# Side-chain changes in a nanobody designed against NosL

The binder covers a surface of the copper chaperone NosL, from Flavobacterium, that combines strand, loop and helical segments and mixes hydrophobic with charged side chains.

Target sequence: MRVLYRILLFFSFIFSLSCGSDKPQPIKLNIDSCDFCKMTISNPQFSCQIITDKGRCYKFDDLSCLLQYIRNTKIKAVYVSDYLNKNMISANDGFFVKHINFKSPMNGNIACFSNLKESKKYQSKLHTDVLNWKELTQIYKSY

Starting nanobody (VHH): QVQLQESGGGLVQPGGSLRLSCAASGTFAFSWEVGWYRQAPGKERELVASISILGRTNYAESVEGRFTISRDNVKNTLYLQMNSLKPEDTAMYYCRDTDTDSWGQGTQVTVSS

Modelled complex:
């Protein structure tokens, strides 16, 4: 009985060390590493994260790293930095534009915008398309 | 950089058809905007047709209804179906990846009797 309670307390302590929220977690620039490519996260315009079904947080320096990581992972939430203001937003509210001129750390070159008008400015200037999160994941899921 | 290779050009009679292909190396399947341009002798290069990764198309007025652009993201290939060809369609045809500002070498289309 006492040994079983100590094992249960140990399991409870382990769970309390995990990223146990569906809210975005801080990303420590120049300290945290990308959980896919292992490079230091240094550019706040492209940092992103996932929260898994078990509440664990994984961090990335490029949306392309995140998209590759989630192919085999059950996800509760995804957060992406807004390219302009660098605030973390839900991917479900994001507008995404891709072009080589964004120069993301891993050459995924996908920028996220919280404001549709801003995304349309970049769409027009770069002669490309704007995708929402559902469209983006459907395209990248096929590969 | 994406490397682009056009094929399918040739000599055809007026009213005939051709299908151009553009094969890409690297990451063409994830290019969000790709297209066909053409340049006739002594003319500037002009847009013929473009297609987005979501399948949204745009055509020059001179080819609308006769040409059809499509892409196969699995085969990493862009196509231009050219029907009801006219002598005015004679040009060098170029594939472009807008995401990377990359161009192919071109394929010649000649429409003559």
């Amino acid at each position: 009985m006492r040994v079983l309670y100590r094992i249960l307390l140990f399991f409870s302590f382990i769970f309390s060390l995990s990223c146990g929220s569906d809210k975005p977690q801080p990303i420590k620039l120049n300290i945290d590493s990308c959980d896919f490519c292992k490079m230091t996260i240094s550019n706040p315009q492209f940092s992103c994260q996932i929260i898994t079904d078990k509440g664990r947080c994984y961090k990335f320096d490029d949306l392309s790293c995140l998209l590759q990581y989630i192919r085999n992972t059950k996800i509760k939430a995804v957060y992406v930095s807004d390219y302009l203001n660098k605030n973390m937003i839900s991917a479900n509210d994001g507008f995404f534009v891709k072009h080589i001129n964004f120069k993301s750390p891993m050459n995924g070159n996908i920028a996220c915008f919280s404001n549709l008008k801003e995304s349309k400015k970049y769409q027009s200037k770069l002669h490309t398309d704007v995708l929402n999160w559902k469209e983006l994941t459907q395209i990248y899921k096929s590969y | 950089q994406v490397q682009l290779q056009e094929s399918g050009g040739g000599l055809v009679q007026p009213g005939g058809s051709l299908r151009l292909s553009c094969a890409a190396s690297g990451t063409f399947a994830f290019s969000w905007e790709v297209g066909w341009y053409r340049q006739a002798p002594g003319k500037e290069r002009e847009l013929v047709a473009s297609i987005s990764i979501l399948g949204r198309t745009n055509y020059a007025e001179s080819v609308e209804g006769r040409f059809t652009i499509s892409r196969d993201n699995v085969k990493n290939t862009l196509y231009l179906q050219m029907n009801s060809l006219k002598p005015e369609d004679t040009a060098m045809y170029y594939c472009r990846d807008t995401d990377t500002d990359s161009w192919g070498q071109g394929t010649q289309v000649t429409v003559s009797s």

Residues are numbered sequentially along each chain, without an antibody numbering scheme. All structures and binding effects come from computation rather than experiment. Each mutant is built from and compared with the reference, the best design so far. Changes always refer to the binder.

## 1. D99G

D99G, in CDR3, is predicted to impair binding. Glycine keeps the backbone hydrogen bond to target I100, but binder F30 loses contact with target Y140 and Y143. A more flexible loop may hold the interface less firmly.

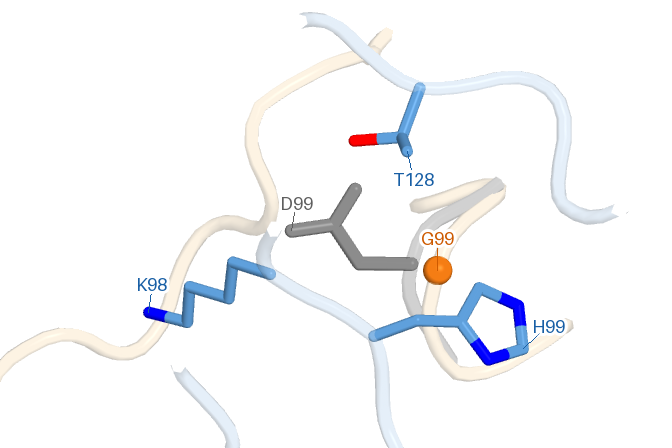
D99G near target K98, H99 and T128, with the old side chain gray, the new orange and target residues blue. In every panel, a dashed line is a polar contact in that particular model; the description keeps to bonds found in a majority of the models.

## 2. I53M, L54V, R56E

Together, these CDR2 changes are predicted to impair binding severely. The original residues cover target L131 and I139 and form a salt bridge to target D129. The mutant cannot be placed reliably, so repulsion between glutamate and D129 is only a possible explanation.

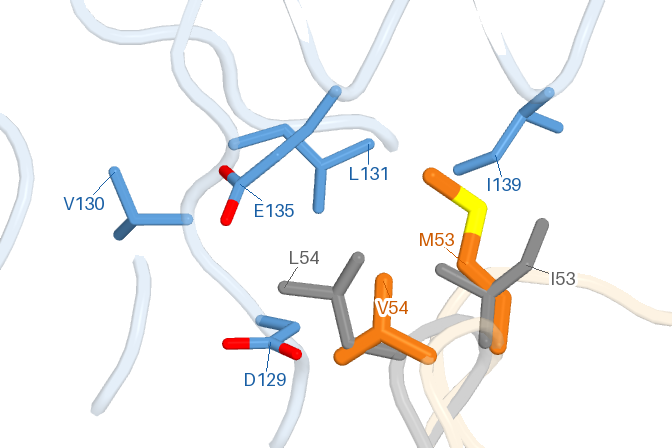
L54V and I53M laid onto the earlier design's pose, near target L131, E135 and I139.

## 3. W32F

Replacing CDR1 W32 with phenylalanine is predicted to impair binding. Tryptophan lies against target F96, V97, K98, I110, L131 and L136. The mutant's position is uncertain, but a smaller ring probably fills this largely hydrophobic site less well.

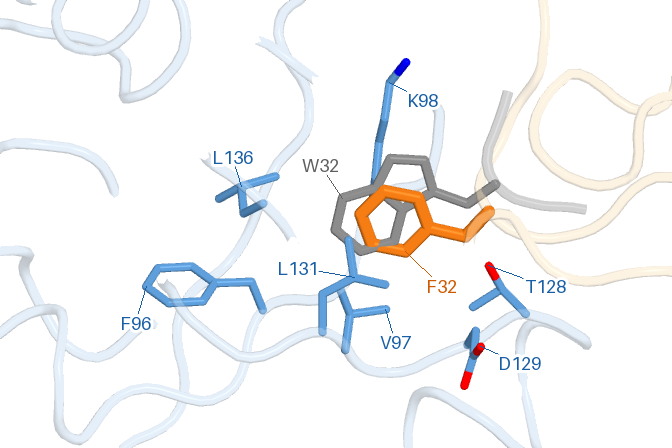
W32F among target F96, V97, K98, L131 and L136.

## 4. F30H, E33D, S52D

A large impairment of binding is predicted for F30H and E33D in CDR1 with S52D in CDR2. Originally, F30 meets target Y140 and Y143, E33 touches target T128, and S52 hydrogen-bonds to target D129. No dependable binding geometry emerges. Adding acid beside D129 may contribute, although no change is isolated.

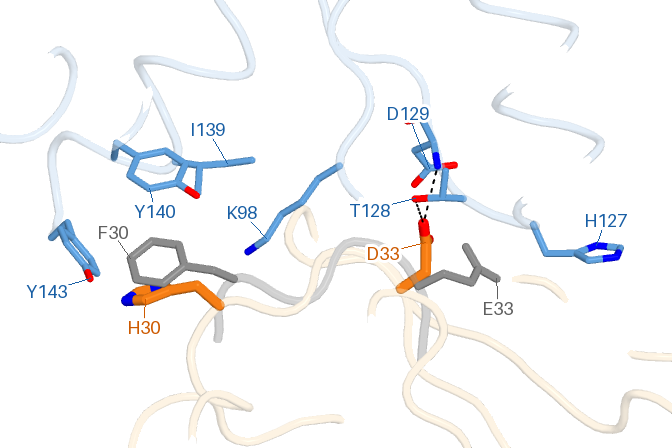
F30H and E33D near target T128, D129, Y140 and Y143.

## 5. E33V, D99S

E33V with D99S is predicted to improve binding. Valine keeps the contact with target T128 and adds target D129, while serine retains the backbone bond to target I100. Removing a negative charge near D129 plausibly helps, though the changes are not separated. Both enter the new reference.

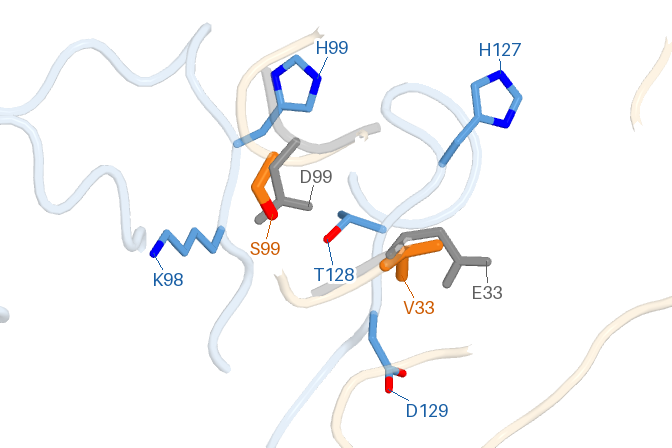
D99S and E33V near target K98, H99, T128 and D129.

## 6. R56V

The prediction for R56V is impaired binding. In the current reference, this CDR2 arginine forms salt bridges with target D129 and E135. Valine makes no lasting contact, and binder L54 loses target I139. The acidic pair appears to favor a long, positive partner.

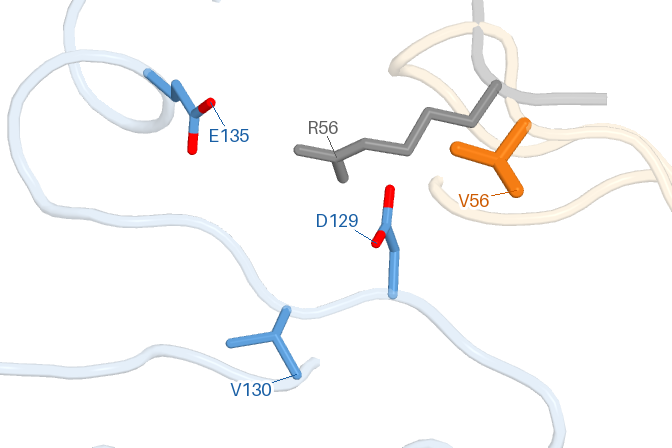
R56V beside target D129, V130 and E135.

## 7. F30L, V33M, T98S

Binding is predicted to improve with F30L and V33M in CDR1 plus T98S in CDR3. Leucine preserves the contacts with target Y140 and Y143 and the backbone bond to target K98. Methionine touches target H127 and T128, where valine touched T128 and D129. Serine keeps its backbone bond to target H99 and adds a hydrogen bond to the H127 backbone, one possible source of the gain. All three are carried forward.

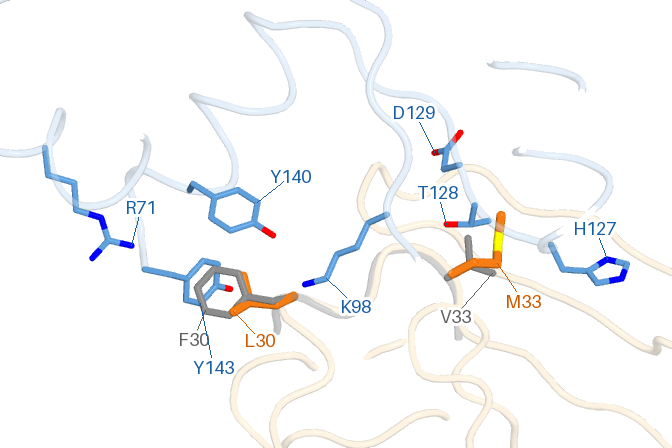
F30L and V33M near target H127, T128, Y140 and Y143.

## 8. S99D

Restoring aspartate through S99D is predicted to improve binding. The backbone bond to target I100 persists, and the side chain now rests against target K98 in a salt bridge. This pairing, absent from the starting model, probably outweighs the loss of packing between binder S98 and target H127. The mutant becomes the reference.

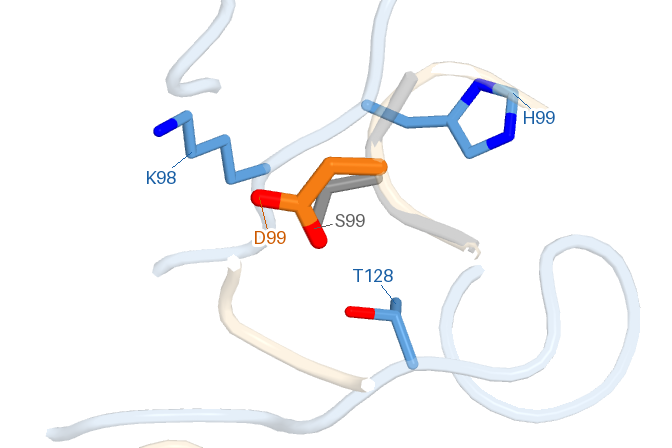
S99D beside target K98, H99 and T128.

## 9. L30F, R56K, S98T

Combining L30F, R56K and S98T is predicted to impair binding. Phenylalanine keeps target Y140 but loses Y143, and threonine gives up the hydrogen bond to the target H127 backbone. Lysine only grazes target D129 and forms neither of arginine's salt bridges, suggesting that charge alone is insufficient there. Any of these losses could matter.

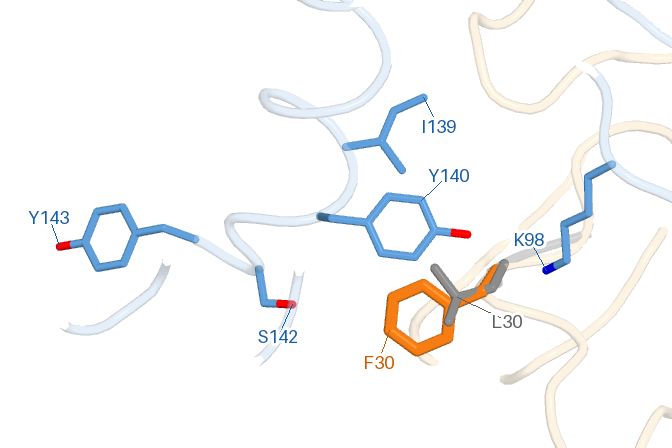
L30F near target K98, I139, Y140 and Y143.

## 10. I53K, L54R

I53K and L54R, both in CDR2, are predicted to impair binding strongly. Lysine still touches target I139. Arginine gains a salt bridge to target E135 but abandons L131 and I139. Hydrogen bonds from binder W32 to target Y140 and from binder S52 to target D129 also disappear. These charges seem poorly suited to the hydrophobic helix face.

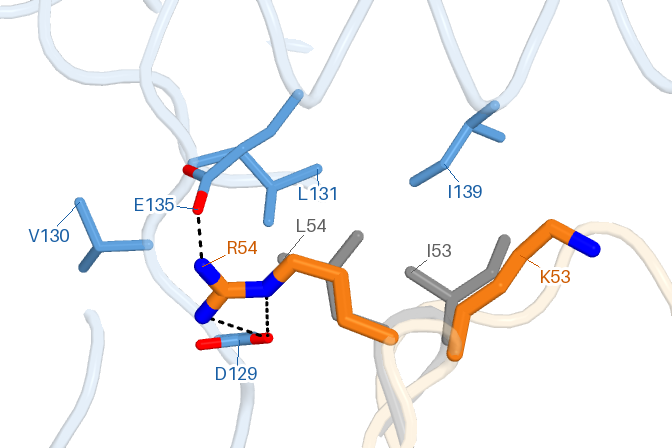
L54R and I53K near target L131, E135 and I139.

## 11. T27F, W32Y, M33L

For these CDR1 changes, the prediction is greatly impaired binding. Position 27 has no persistent contact before or after. Tyrosine retains only target K98 and L131 from the tryptophan site, and leucine trades target T128 and D129 for glancing contacts with H99, L126 and H127. The binder shifts, perhaps because its large aromatic anchor is gone.

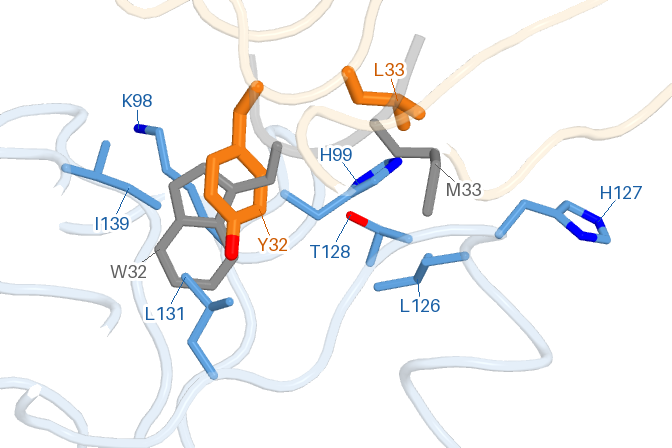
W32Y and M33L near target K98, H99, H127 and L131.

## 12. L30I, W32M, S52D

L30I, W32M and S52D together are predicted to impair binding substantially. Isoleucine disengages from the target. Methionine misses target F96, I110 and L136 and cannot replace tryptophan's hydrogen bond to Y140. Aspartate puts a like charge beside target D129, where serine made a hydrogen bond. Each is a plausible liability.

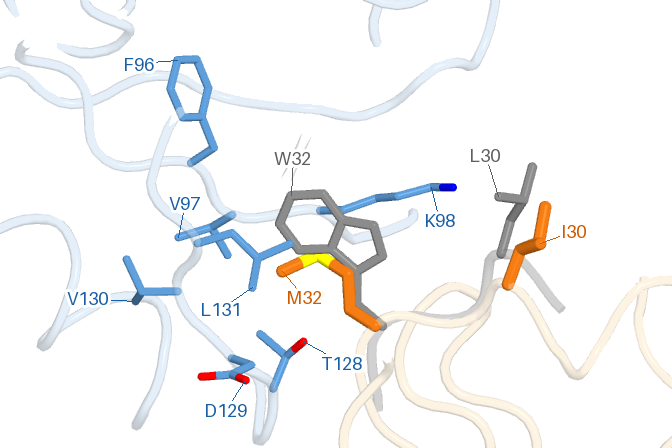
W32M and L30I near target F96, V97, K98 and L131.

## 13. L54R

On its own, L54R is predicted to impair binding severely. Arginine keeps target L131 and forms a salt bridge with E135, but loses I139. Binder R56 loses its own bridge to E135, and binder W32 its bond to target Y140. The new charge apparently competes with an existing partner while sacrificing hydrophobic contact.

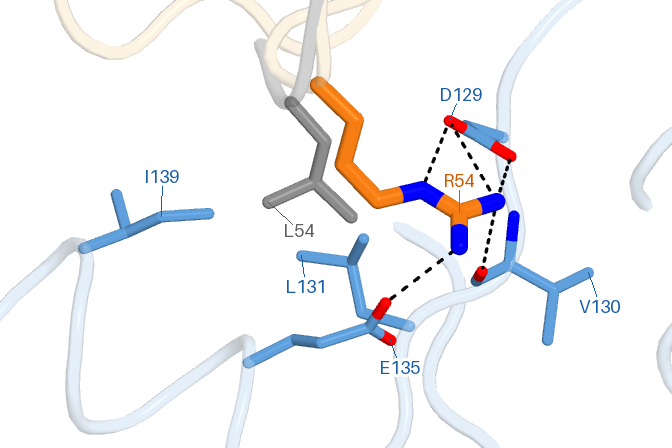
L54R beside target L131, E135 and I139.

## 14. R56Y, S98R

Much impaired binding is predicted for R56Y with S98R. Tyrosine merely brushes target D129, leaving both salt bridges unmade. Arginine 98 hydrogen-bonds to the backbone of target L126 and H127, but the bond to H99 is lost. The missing bridges probably contribute, as R56V suggests.

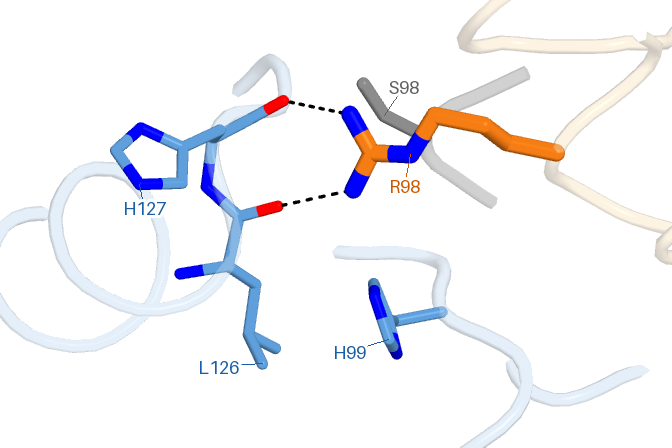
S98R near target H99, L126 and H127.

## 15. L30V, I53Q, S98R

The set L30V, I53Q and S98R is predicted to impair binding. Valine keeps leucine's contacts and adds target I139, which glutamine also touches. Arginine retains the bond to target H99, while its other hydrogen bond moves from the H127 backbone to L126. Binder D101 gains a bond to H99, and binder S52 loses packing against target D129. These contacts do not clearly explain the result.

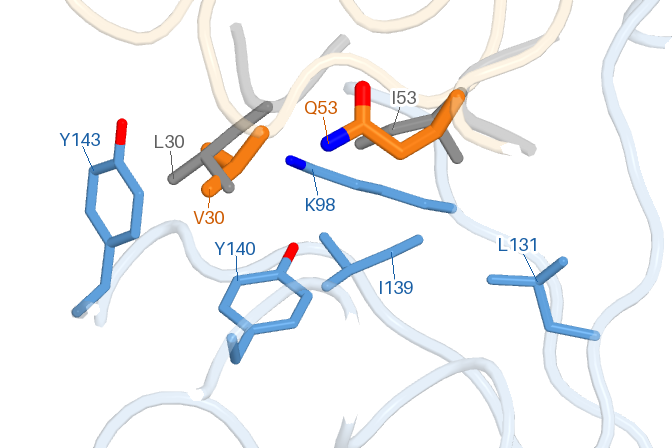
L30V and I53Q near target K98, I139, Y140 and Y143.

## 16. I53L, D99E

Pairing I53L with D99E is predicted to impair binding. Leucine still meets target I139, and glutamate preserves the K98 salt bridge and I100 backbone bond. Binder W32 loses its hydrogen bond to target Y140, so subtle geometry may matter, but the cause is unclear.

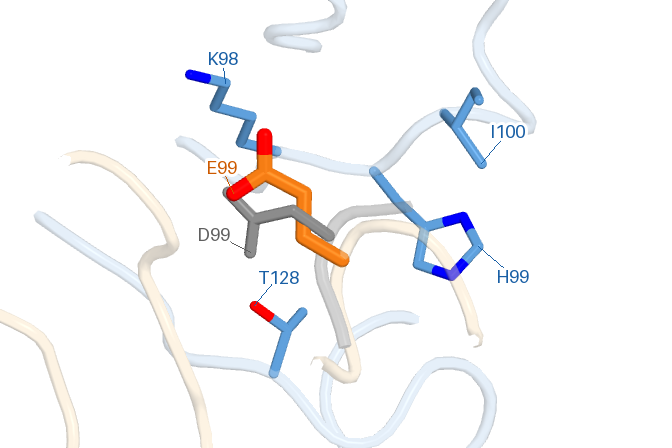
D99E beside target K98, H99, I100 and T128.

## 17. L30W, L54T, D99N

L30W, L54T and D99N are predicted to leave binding essentially unchanged. Tryptophan touches target I139 and Y143 but loses K98 and Y140. Threonine retains only target E135, and asparagine keeps the I100 backbone bond without the K98 salt bridge. Binder W32 also loses its bond to Y140. The contacts do not explain why these losses are tolerated, and the reference stays.

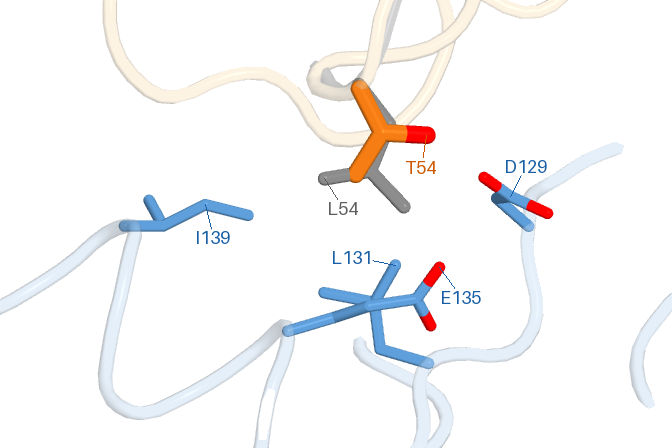
L54T near target D129, L131, E135 and I139.

## The best design and the target's preferences

Mutant 8 is the best design, with a confidently modelled interface and much better predicted binding than the start. Its net changes are F30L, E33M and T98S, with D99 restored.

Final sequence: QVQLQESGGGLVQPGGSLRLSCAASGTFALSWMVGWYRQAPGKERELVASISILGRTNYAESVEGRFTISRDNVKNTLYLQMNSLKPEDTAMYYCRDSDTDSWGQGTQVTVSS

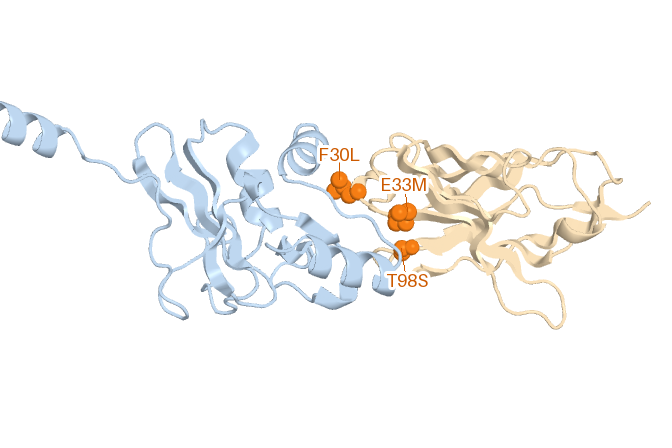
The final complex, with the target pale blue, the binder pale orange and side chains that differ from the start as orange spheres.

The predictions favor tryptophan at binder position 32, against target F96, V97, K98, I110, L131 and L136, and arginine at 56, pairing with target D129 and E135. Binder I53 and L54 cover target I139 and the surface beside it. Position 54 accepts threonine in one combination, but arginine is strongly disfavored.

At the other end of the site, binder D99 pairs with target K98 and is preferred to glycine or serine, although asparagine is tolerated in combination. With support only from combined changes, the predictions also favor binder L30 against the target tyrosines, uncharged M33 and S52 beside target D129, and small, polar S98 against the target H127 backbone.

The predictions argue against shrinking binder W32, replacing binder R56 or placing acids near target D129. They also caution against adding a salt bridge that displaces existing contacts.